A binding site built mostly from helices poses a problem of mixed chemistry: nonpolar side chains that can be buried lie beside charged and polar ones that need water or a partner. A binder has to cover the first kind without stranding the second. Here the target is a Rav1 C-terminal domain-containing protein of the RAVE complex from Strongyloidea, possibly a single domain of it, and the binder is a nanobody. All structures and binding outcomes below come from a model, and none has been measured.

Target sequence: MLYLLVKYLELERLMWNLSTLGGACSAMADYDMSFAKRAGDISEKQMRIAAELDDRTLLARCHLYIALSAAQQADFASAKRIVRIIYLWSRHTKNEFVQACCRGVRSKIKSIELFGTHALRSDVVT

Starting nanobody: QVQLQESGGGLVQAGGSLRLSCAASGNTFSSSYMGWYRQAPGKEREFVAAILYPSMTPYADSVKGRFTISRDNAKNTVYLQMNSLKPEDTAVYYCASYYGHYWGQGTQVTVSS

Predicted structure:
């Protein structure tokens, strides 16, 4: 029992550190595609830790970061698919926090689609 | 890289049951998403069920209560148990990885009235 408690606390500490790094990589992906891939890889590591901690809210957030990584790599079909699935889960479990996260991620995905199109048009006009 | 192979499709009478299998190879098991989609003739591919480790199993409303998704991690295999089948469940069923980068070739399910 003590061993399991110590392991749980260590994994929580690691999850905090990886979540901070993952957030920073995702924020920078608007400027560099290699950060988009790295943010996705970090989110997959967080997902393994979230599963070991049995924290379903954290697991849902990890999937949403993977959706953002997909959108930043221009895979909008996968990004939207992930968000819809997590939203369905959050509605059925009445998890309002994850529902709000899904709405935020959906808006970011739309922005990535529009900014990429707008940025290309600006380059052409200038 | 992930390779997906579906099996278990076939012809069944309405009210019957089928069990689909999707064997995954070429990746390490993780808590990642595995899902089932289906495509009926003349329709777009639609979501059926998913399993997100450890216990997140969202279902489409049209199949909830009739279909059950499960996973055998030792075999890297995901199952879809389909009970109380209806003619409207007739479709090609596809297994998909979490990212939608990998799809199986599909297995035909036909439910006769």
């Amino acid at each position: 029992m003590l061993y399991l408690l110590v392991k749980y606390l260590e994994l929580e500490r690691l999850m905090w550190n990886l979540s901070t790094l993952g957030g920073a990589c995702s924020a920078m992906a608007d400027y560099d595609m290699s950060f988009a891939k790295r943010a996705g890889d970090i989110s997959e590591k967080q997902m393994r830790i979230a599963a070991e901690l049995d924290d379903r809210t954290l697991l849902a957030r990890c999937h949403l970061y993977i959706a953002l990584s997909a959108a930043q790599q221009a895979d909008f079909a996968s990004a939207k698919r992930i968000v819809r699935i997590i939203y369905l889960w959050s509605r059925h479990t009445k998890n309002e926090f994850v529902q709000a996260c899904c709405r935020g991620v959906r808006s970011k995905i739309k922005s990535i689609e529009l900014f990429g199109t707008h940025a290309l048009r600006s380059d052409v006009v200038t | 890289q992930v390779q997906l192979q579906e099996s278990g499709g076939g012809l069944v009478q309405a009210g019957g049951s089928l069990r689909l299998s999707c064997a995954a190879s070429g990746n390490t098991f993780s808590s990642s998403y595995m899902g089932w989609y289906r495509q009926a003739p003349g329709k777009e591919r639609e979501f059926v069920a998913a399993i997100l480790y450890p216990s997140m199993t969202p279902y489409a409303d049209s199949v909830k209560g009739r279909f059950t998704i499960s996973r055998d991690n030792a075999k890297n295999t995901v199952y879809l148990q389909m009970n109380s089948l209806k003619p409207e469940d007739t479709a090609v069923y596809y297994c998909a990885s979490y990212y939608g980068h990998y799809w199986g070739q599909g297995t035909q399910v036909t439910v006769s009235s």

Numbering runs sequentially along each chain, not by an antibody scheme. At the start, the binder's Tyr33, Phe47 and Pro58 gather around the target's Ile85. Its CDR2 loop also reaches the target's Ala51, Arg56, Leu59, His63 and Trp89, while CDR3 meets Ile66, Asp75 and Ser78. Each round edits the binder and compares the result with the parent sequence, meaning the best design so far.

The first round pairs Y59N in CDR2 with Y98S in CDR3. The binder's Tyr59 only grazes the target's Leu88 and His92, and its Tyr98 has no lasting contact. Predicted binding is essentially unchanged, so the parent sequence stays. Asn59 grazes the same residues and Ser98 brushes the target's Ser78, suggesting that neither ring was contributing much.

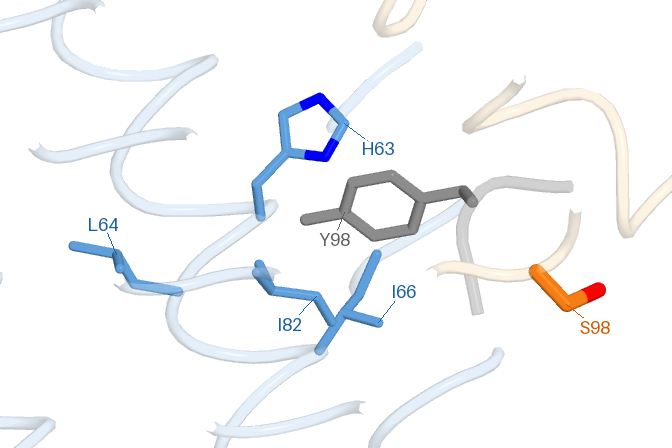
Y98S with the target's His63, Leu64, Ile66 and Ile82; in the close-ups, the old side chain is gray, the new one orange and the target's residues blue. These views use one predicted model apiece and draw its polar contacts as dashes; the text follows the consensus of the predictions, so the two can differ.

Round 2 combines Y98F with G100F, replacing a CDR3 glycine that lightly touches the target's Ser78 and Arg81. By the model, the variant is about as likely to bind as before, and it is set aside. Phe98 makes no steady contact, while Phe100 lies against the target's Arg81 and Ile85. Added contact need not bring a net gain.

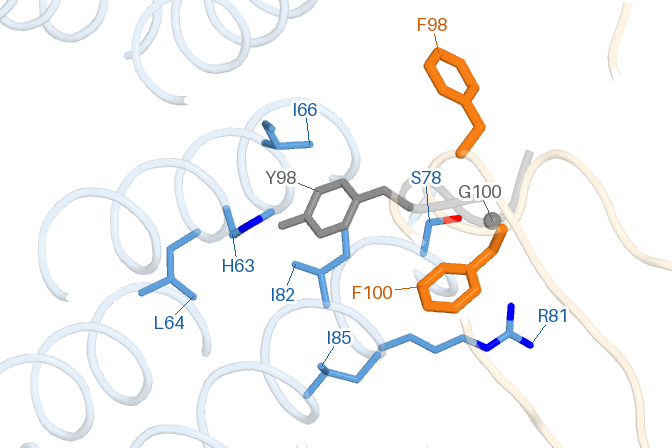
Y98F and G100F with the target's His63, Ile66, Ser78, Arg81, Ile82 and Ile85.

G100R, in round 3, puts a long, positive side chain at that same lightly touching position. This is predicted to impair binding. The model cannot place the variant with confidence, so any reason is tentative, but repulsion from the target's Arg81 is plausible.

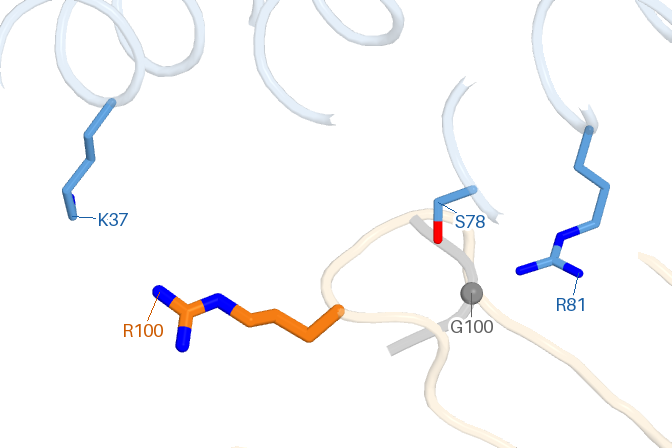
G100R laid onto the parent's pose, with the target's Lys37, Ser78 and Arg81.

Round 4 tries S30M in CDR1, where the serine has no regular partner on the target. Predicted binding hardly moves, and the edit is dropped. Met30 finds no partner either. Elsewhere the binder's Phe29 gains contact with the target's Glu44 while its Tyr99 loses Ile66, changes that may offset each other.

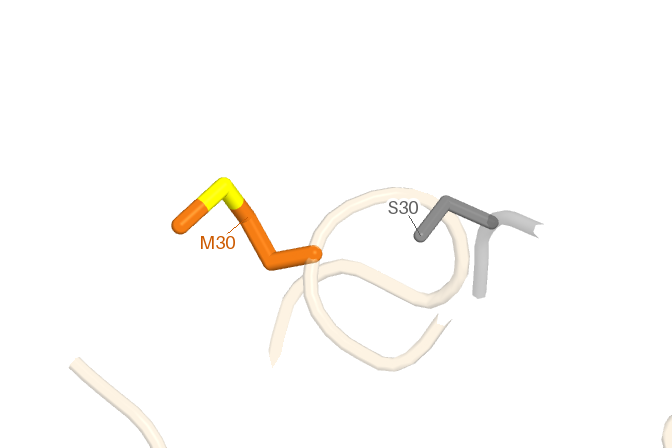
S30M, with the old binder laid onto the new pose and no target residue near enough to draw.

In round 5 the edit is Y99V. The binder's Tyr99, in CDR3, rests on the target's Ile66 and makes a backbone hydrogen bond to Ser78. The variant is less likely to bind, by the model. Val99 only skims the target's Ser78 and Arg81, and new packing on Ile82 and Ile85 by other binder residues does not compensate. A short, beta-branched side chain may suit this loop position poorly.

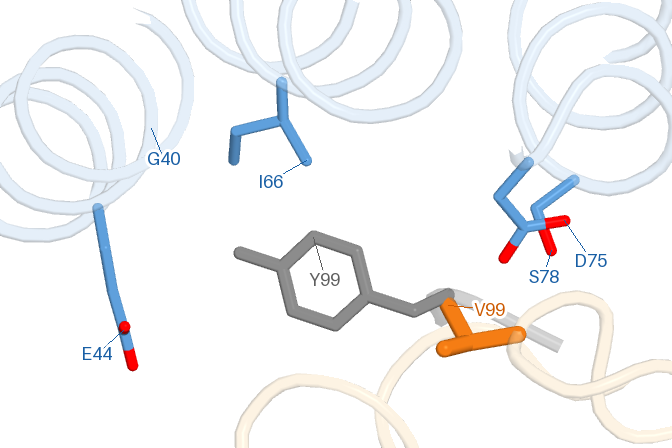
Y99V with the target's Gly40, Glu44, Ile66, Asp75 and Ser78.

Round 6 replaces the same tyrosine, with its Ile66 and Ser78 contacts, through Y99K. The model finds binding about equally likely, and the parent sequence is retained. Lys99 holds no steady contact, and the binder's Asp61 loses its salt bridge to the target's Arg91. However, the binder's Ala50, Leu52 and His101 pick up the target's Ile85, Ile86 and Ala77, respectively. Rearrangement may cover the loss, so the ring is evidently replaceable in some settings.

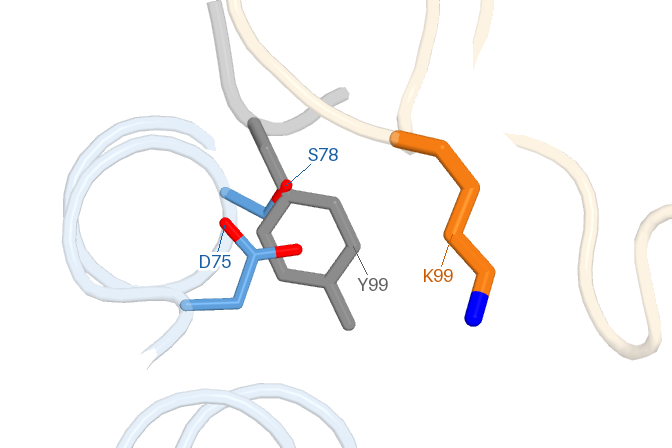
Y99K, with the old binder laid onto the new pose, near the target's Asp75 and Ser78.

Round 7 brings together S32F in CDR1 and H101K in CDR3. The binder's Ser32 just reaches the target's Met47, and its His101 hydrogen-bonds to Asp75. The pair is predicted to improve binding, and this variant becomes the parent sequence. Phe32 spreads across the target's Glu44, Met47 and Arg48, whereas Lys101 only brushes Asp75, Ser78 and Arg81. An aromatic ring suits methionine and the hydrocarbon stems of charged residues, and lysine complements a nearby aspartate, but neither edit is tested alone. In this pose the binder's Tyr99 packs against the target's His63, Ile66 and Ile82 and hydrogen-bonds to His63, while residues 99 and 100 make backbone hydrogen bonds to Arg81.

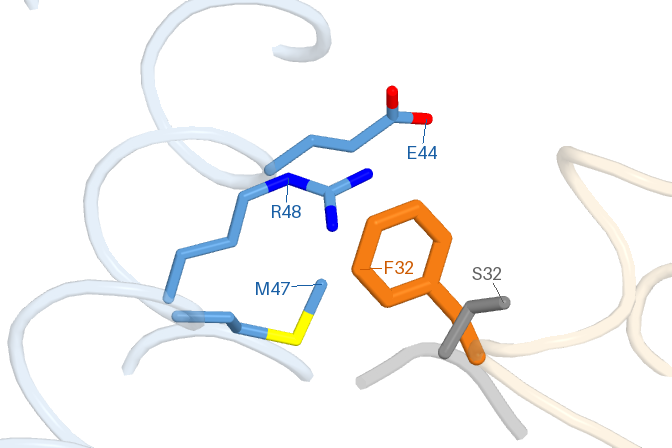
S32F with the target's Glu44, Met47 and Arg48.

Round 8 applies P58V and Y99Q. The binder's Pro58, in CDR2, sits on the target's Ile85 and Trp89, and Tyr99 has the contacts just described. Together the edits leave predicted binding where it was, and the variant is not adopted. Val58 adds the target's Leu88, Gln99 keeps only a faint touch on Arg81, and the binder's Phe29 reaches Glu44. A gain and a loss could be cancelling.

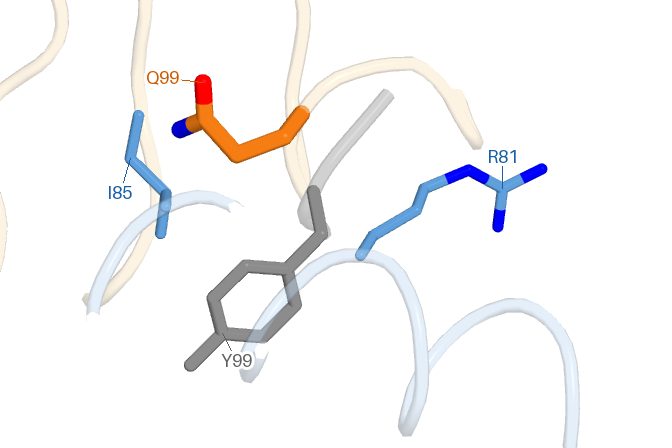
Y99Q, with the old binder laid onto the new pose, near the target's Arg81 and Ile85.

G100Y follows in round 9, at the glycine whose backbone now bonds to the target's Arg81. By the model, binding becomes less likely. Tyr100 leans on the target's Arg81 and Ile85, but the glycine's hydrogen bond is gone, and that of the binder's Tyr99 moves from Arg81 to Ser78. The loop seems displaced. Phenylalanine was tolerated here alongside Y98F in the earlier parent, so bulk alone is an incomplete explanation.

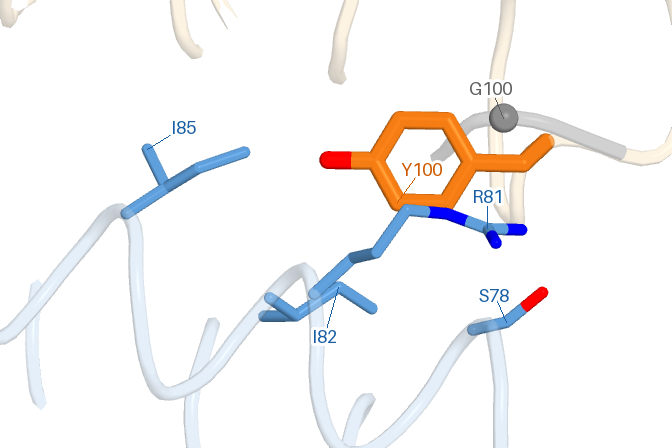
G100Y with the target's Ser78, Arg81, Ile82 and Ile85.

Round 10 joins F32L to Y99V, removing the ring that covers the target's Glu44, Met47 and Arg48 and the ring that engages His63, Ile66 and Ile82. The combination is predicted to impair binding. Leu32 retains only Glu44. Val99 packs against the target's Ser78, Arg81, Ile82 and Ile85 but misses His63, to which the binder's Tyr33 shifts from Ile85. Since Y99V was unfavorable alone, the cost of F32L remains uncertain.

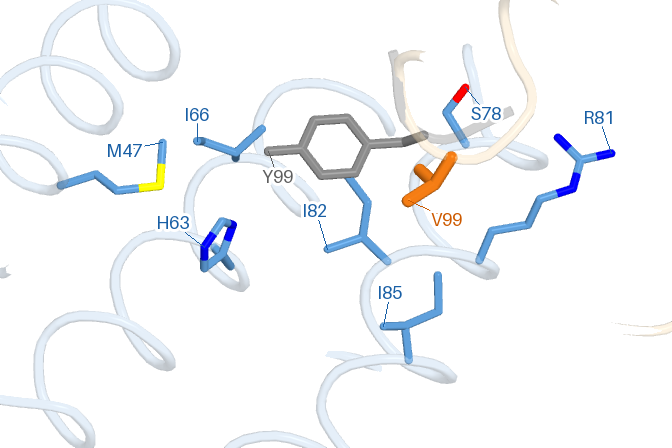
Y99V with the target's Met47, His63, Ile66, Ser78, Arg81, Ile82 and Ile85.

In round 11, M56Y accompanies Y99Q. The binder's Met56, in CDR2, lies against the target's Leu59 and Trp89, and Tyr99 again gives up its place by His63. This variant is far less likely to bind, by the model, which finds no reliable pose. Gln99 was tolerated alongside P58V, so suspicion falls on a rigid tyrosine replacing flexible methionine, though the edits are not separated.

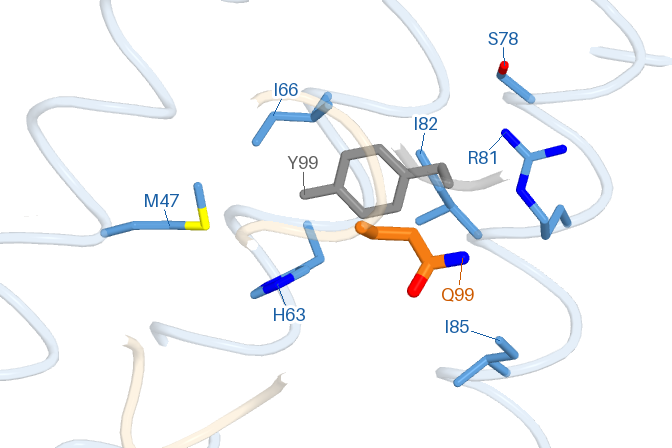
Y99Q with the target's Met47, His63, Ile66, Ser78, Arg81, Ile82 and Ile85.

Round 12 makes S31I at a CDR1 serine with no persistent target contact. The predicted effect on binding is negligible, and the serine stays. Ile31 grazes the target's Arg48 while the binder's Phe32 loses that residue, which looks like a simple trade.

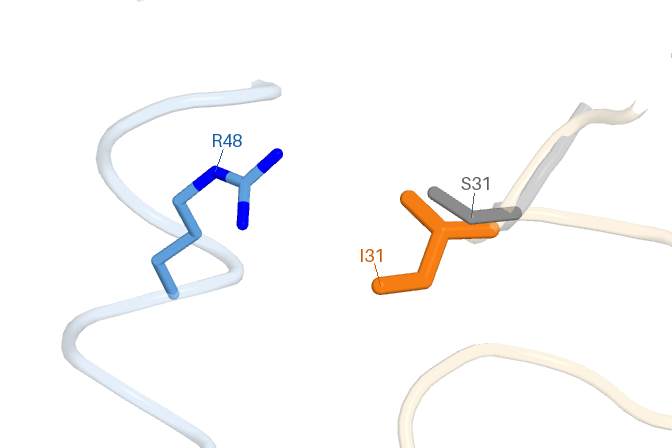
S31I with the target's Arg48.

S55I, in round 13, changes a CDR2 serine that is now in only slight contact with the target's Arg56. The variant is neither more nor less likely to bind, by the model, and is not kept. Ile55 packs along Arg56, and the binder's Lys101 forms a salt bridge with the target's Asp75. Possibly balancing these gains, the binder's Tyr99 leaves Ile66 and its Gly100 loses the bond to Arg81.

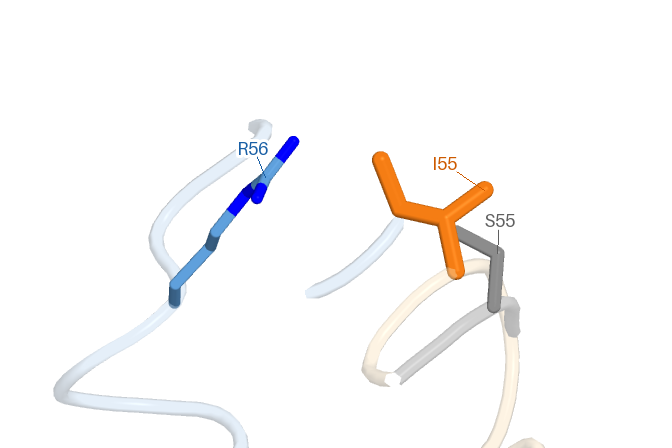
S55I with the target's Arg56.

Round 14 tests L52I, exchanging a CDR2 leucine that rests on the target's His63 for its isomer. The edit is predicted to impair binding. Ile52 still meets His63 and the Lys101 salt bridge appears, but the binder's Phe32, Tyr99 and Gly100 lose their contacts with the target's Arg48, Ile66 and Arg81, respectively. Similar changes were harmless in the previous two rounds, so the cause may instead be branching closer to the backbone.

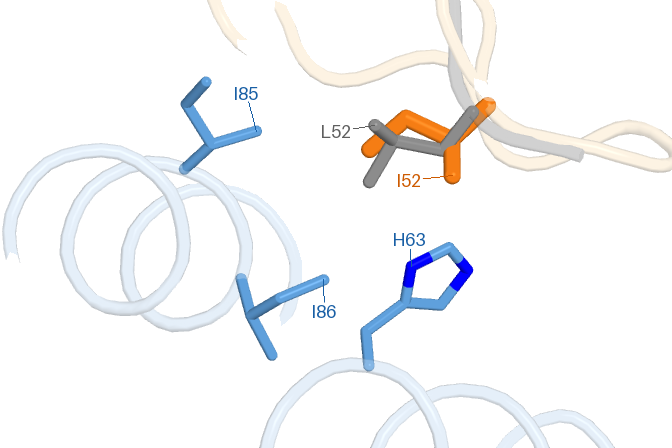
L52I with the target's His63, Ile85 and Ile86.

Round 15 couples Y98W with G100S. The binder's Tyr98 skims the target's Ser78, and its Gly100 has the backbone bond to Arg81. The model rates the variant less likely to bind. Trp98 has no stable contact, and Ser100 touches Arg81 without that bond. The loop may benefit from glycine's conformational freedom, although the tryptophan could also be responsible.

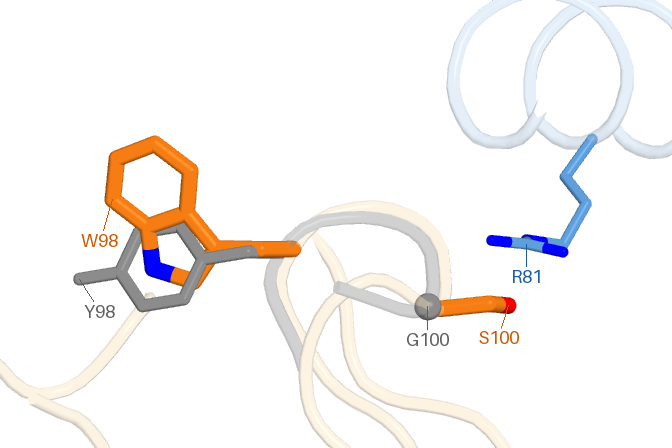
G100S and Y98W with the target's Arg81.

In round 16, M56V alone alters the methionine lying on the target's Leu59 and Trp89. It is predicted to impair binding severely, and no dependable pose emerges. Valine is also nonpolar, so methionine's reach and flexibility probably matter beyond its hydrophobicity.

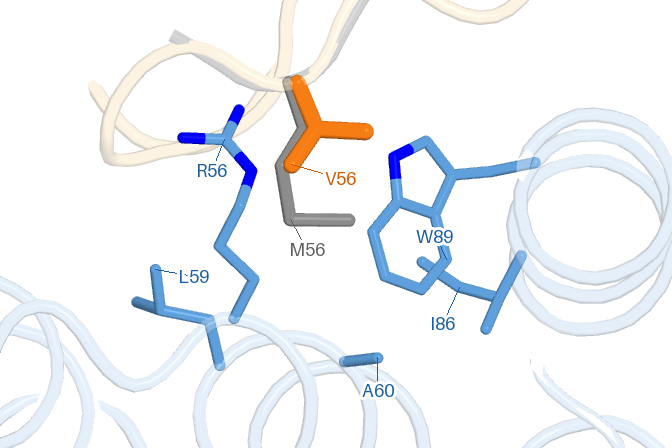
M56V laid onto the parent's pose, with the target's Arg56, Leu59, Ala60, Ile86 and Trp89.

Round 17 combines M56D and Y99W, changing the binder's contacts with the target's Leu59 and Trp89 and with His63, Ile66 and Ile82. Binding is much less likely, by the model, and the variant cannot be placed confidently. A short, charged aspartate would be a poor match for leucine and tryptophan, but the part played by Trp99 is unknown.

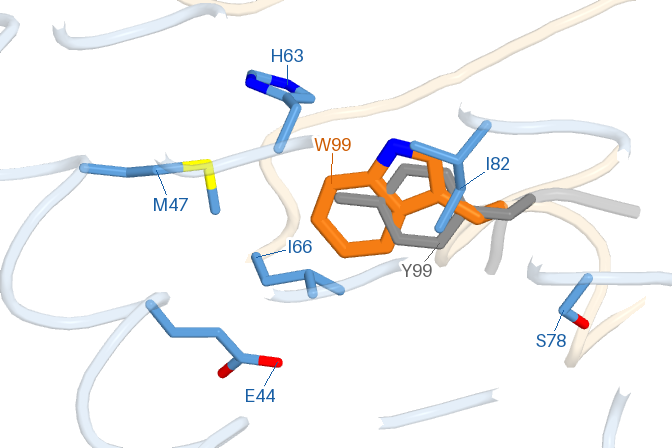
Y99W with the target's Glu44, Met47, His63, Ile66, Ser78 and Ile82.

Round 18 makes P58V by itself, at the proline touching the target's Ile85 and Trp89. The edit is predicted to improve binding and is carried into the parent sequence. Val58 keeps both contacts and adds Leu88, probably covering this nonpolar patch more fully. The binder's Lys101 bridges to the target's Asp75, while its Phe32 loses Arg48 and its Gly100 loses the Arg81 bond. In hindsight, Y99Q likely masked this benefit in round 8.

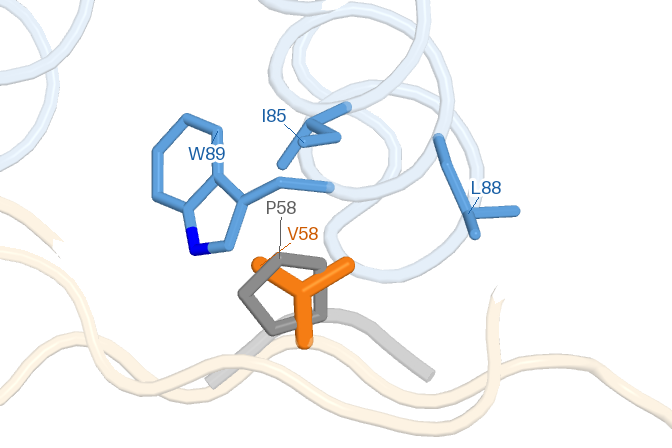
P58V with the target's Ile85, Leu88 and Trp89.

Round 19 introduces L52V, shortening the leucine set against the target's His63. The model predicts a large impairment of binding, and the edit is discarded. Val52 still touches His63, so the contacts do not explain the drop. Both substitutes tried here are beta-branched and the shorter fares worse, which points to leucine's shape and length.

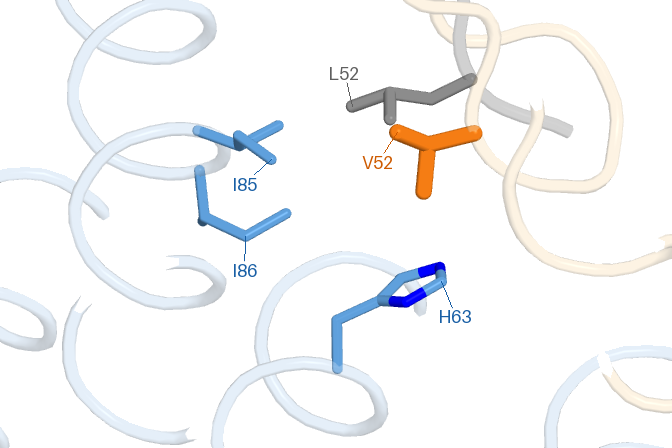
L52V with the target's His63, Ile85 and Ile86.

The best design is therefore that of round 18, carrying S32F, P58V and H101K. By the model it is far more likely to bind than the starting nanobody, although confidence in its interface is only moderate.

Final sequence: QVQLQESGGGLVQAGGSLRLSCAASGNTFSSFYMGWYRQAPGKEREFVAAILYPSMTVYADSVKGRFTISRDNAKNTVYLQMNSLKPEDTAVYYCASYYGKYWGQGTQVTVSS

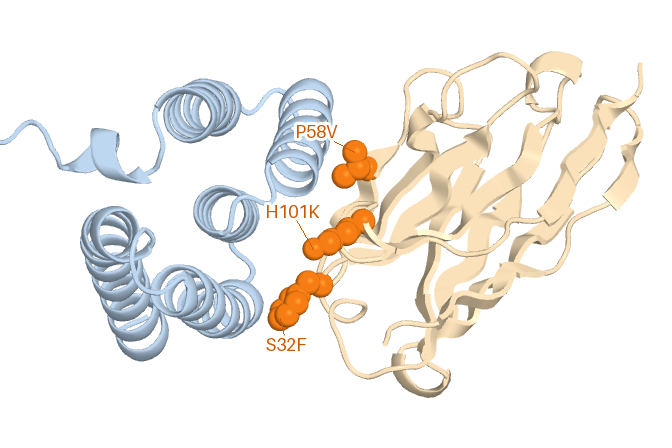
The final complex, with the target pale blue, the binder pale orange and the side chains that differ from the start as orange spheres.

The predictions favor a binder with closely fitted nonpolar side chains in CDR2: leucine at 52 against the target's His63, a long, flexible methionine at 56 against Leu59 and Trp89, and valine at 58 across Ile85, Leu88 and Trp89. The binder's Tyr33 and Phe47 add cover on Ile85, and its Tyr53 and Pro54 reach the target's Met47, Arg48, Ala51 and Leu59. Phenylalanine at 32, over the target's Glu44 and Met47, and lysine at 101, opposite Asp75, are favored as a pair. In CDR3, tyrosine at 99 offers both packing and a hydrogen bond to the target's His63, and glycine is the safest choice at 100.

The same predictions argue against beta-branched residues at binder positions 52 and 99, against replacing Met56, and against arginine or tyrosine at 100, beside the target's Arg81. Larger nonpolar side chains at binder positions 30, 31 and 55 bring no predicted benefit. On this target, the shape of a side chain appears to matter more than added bulk.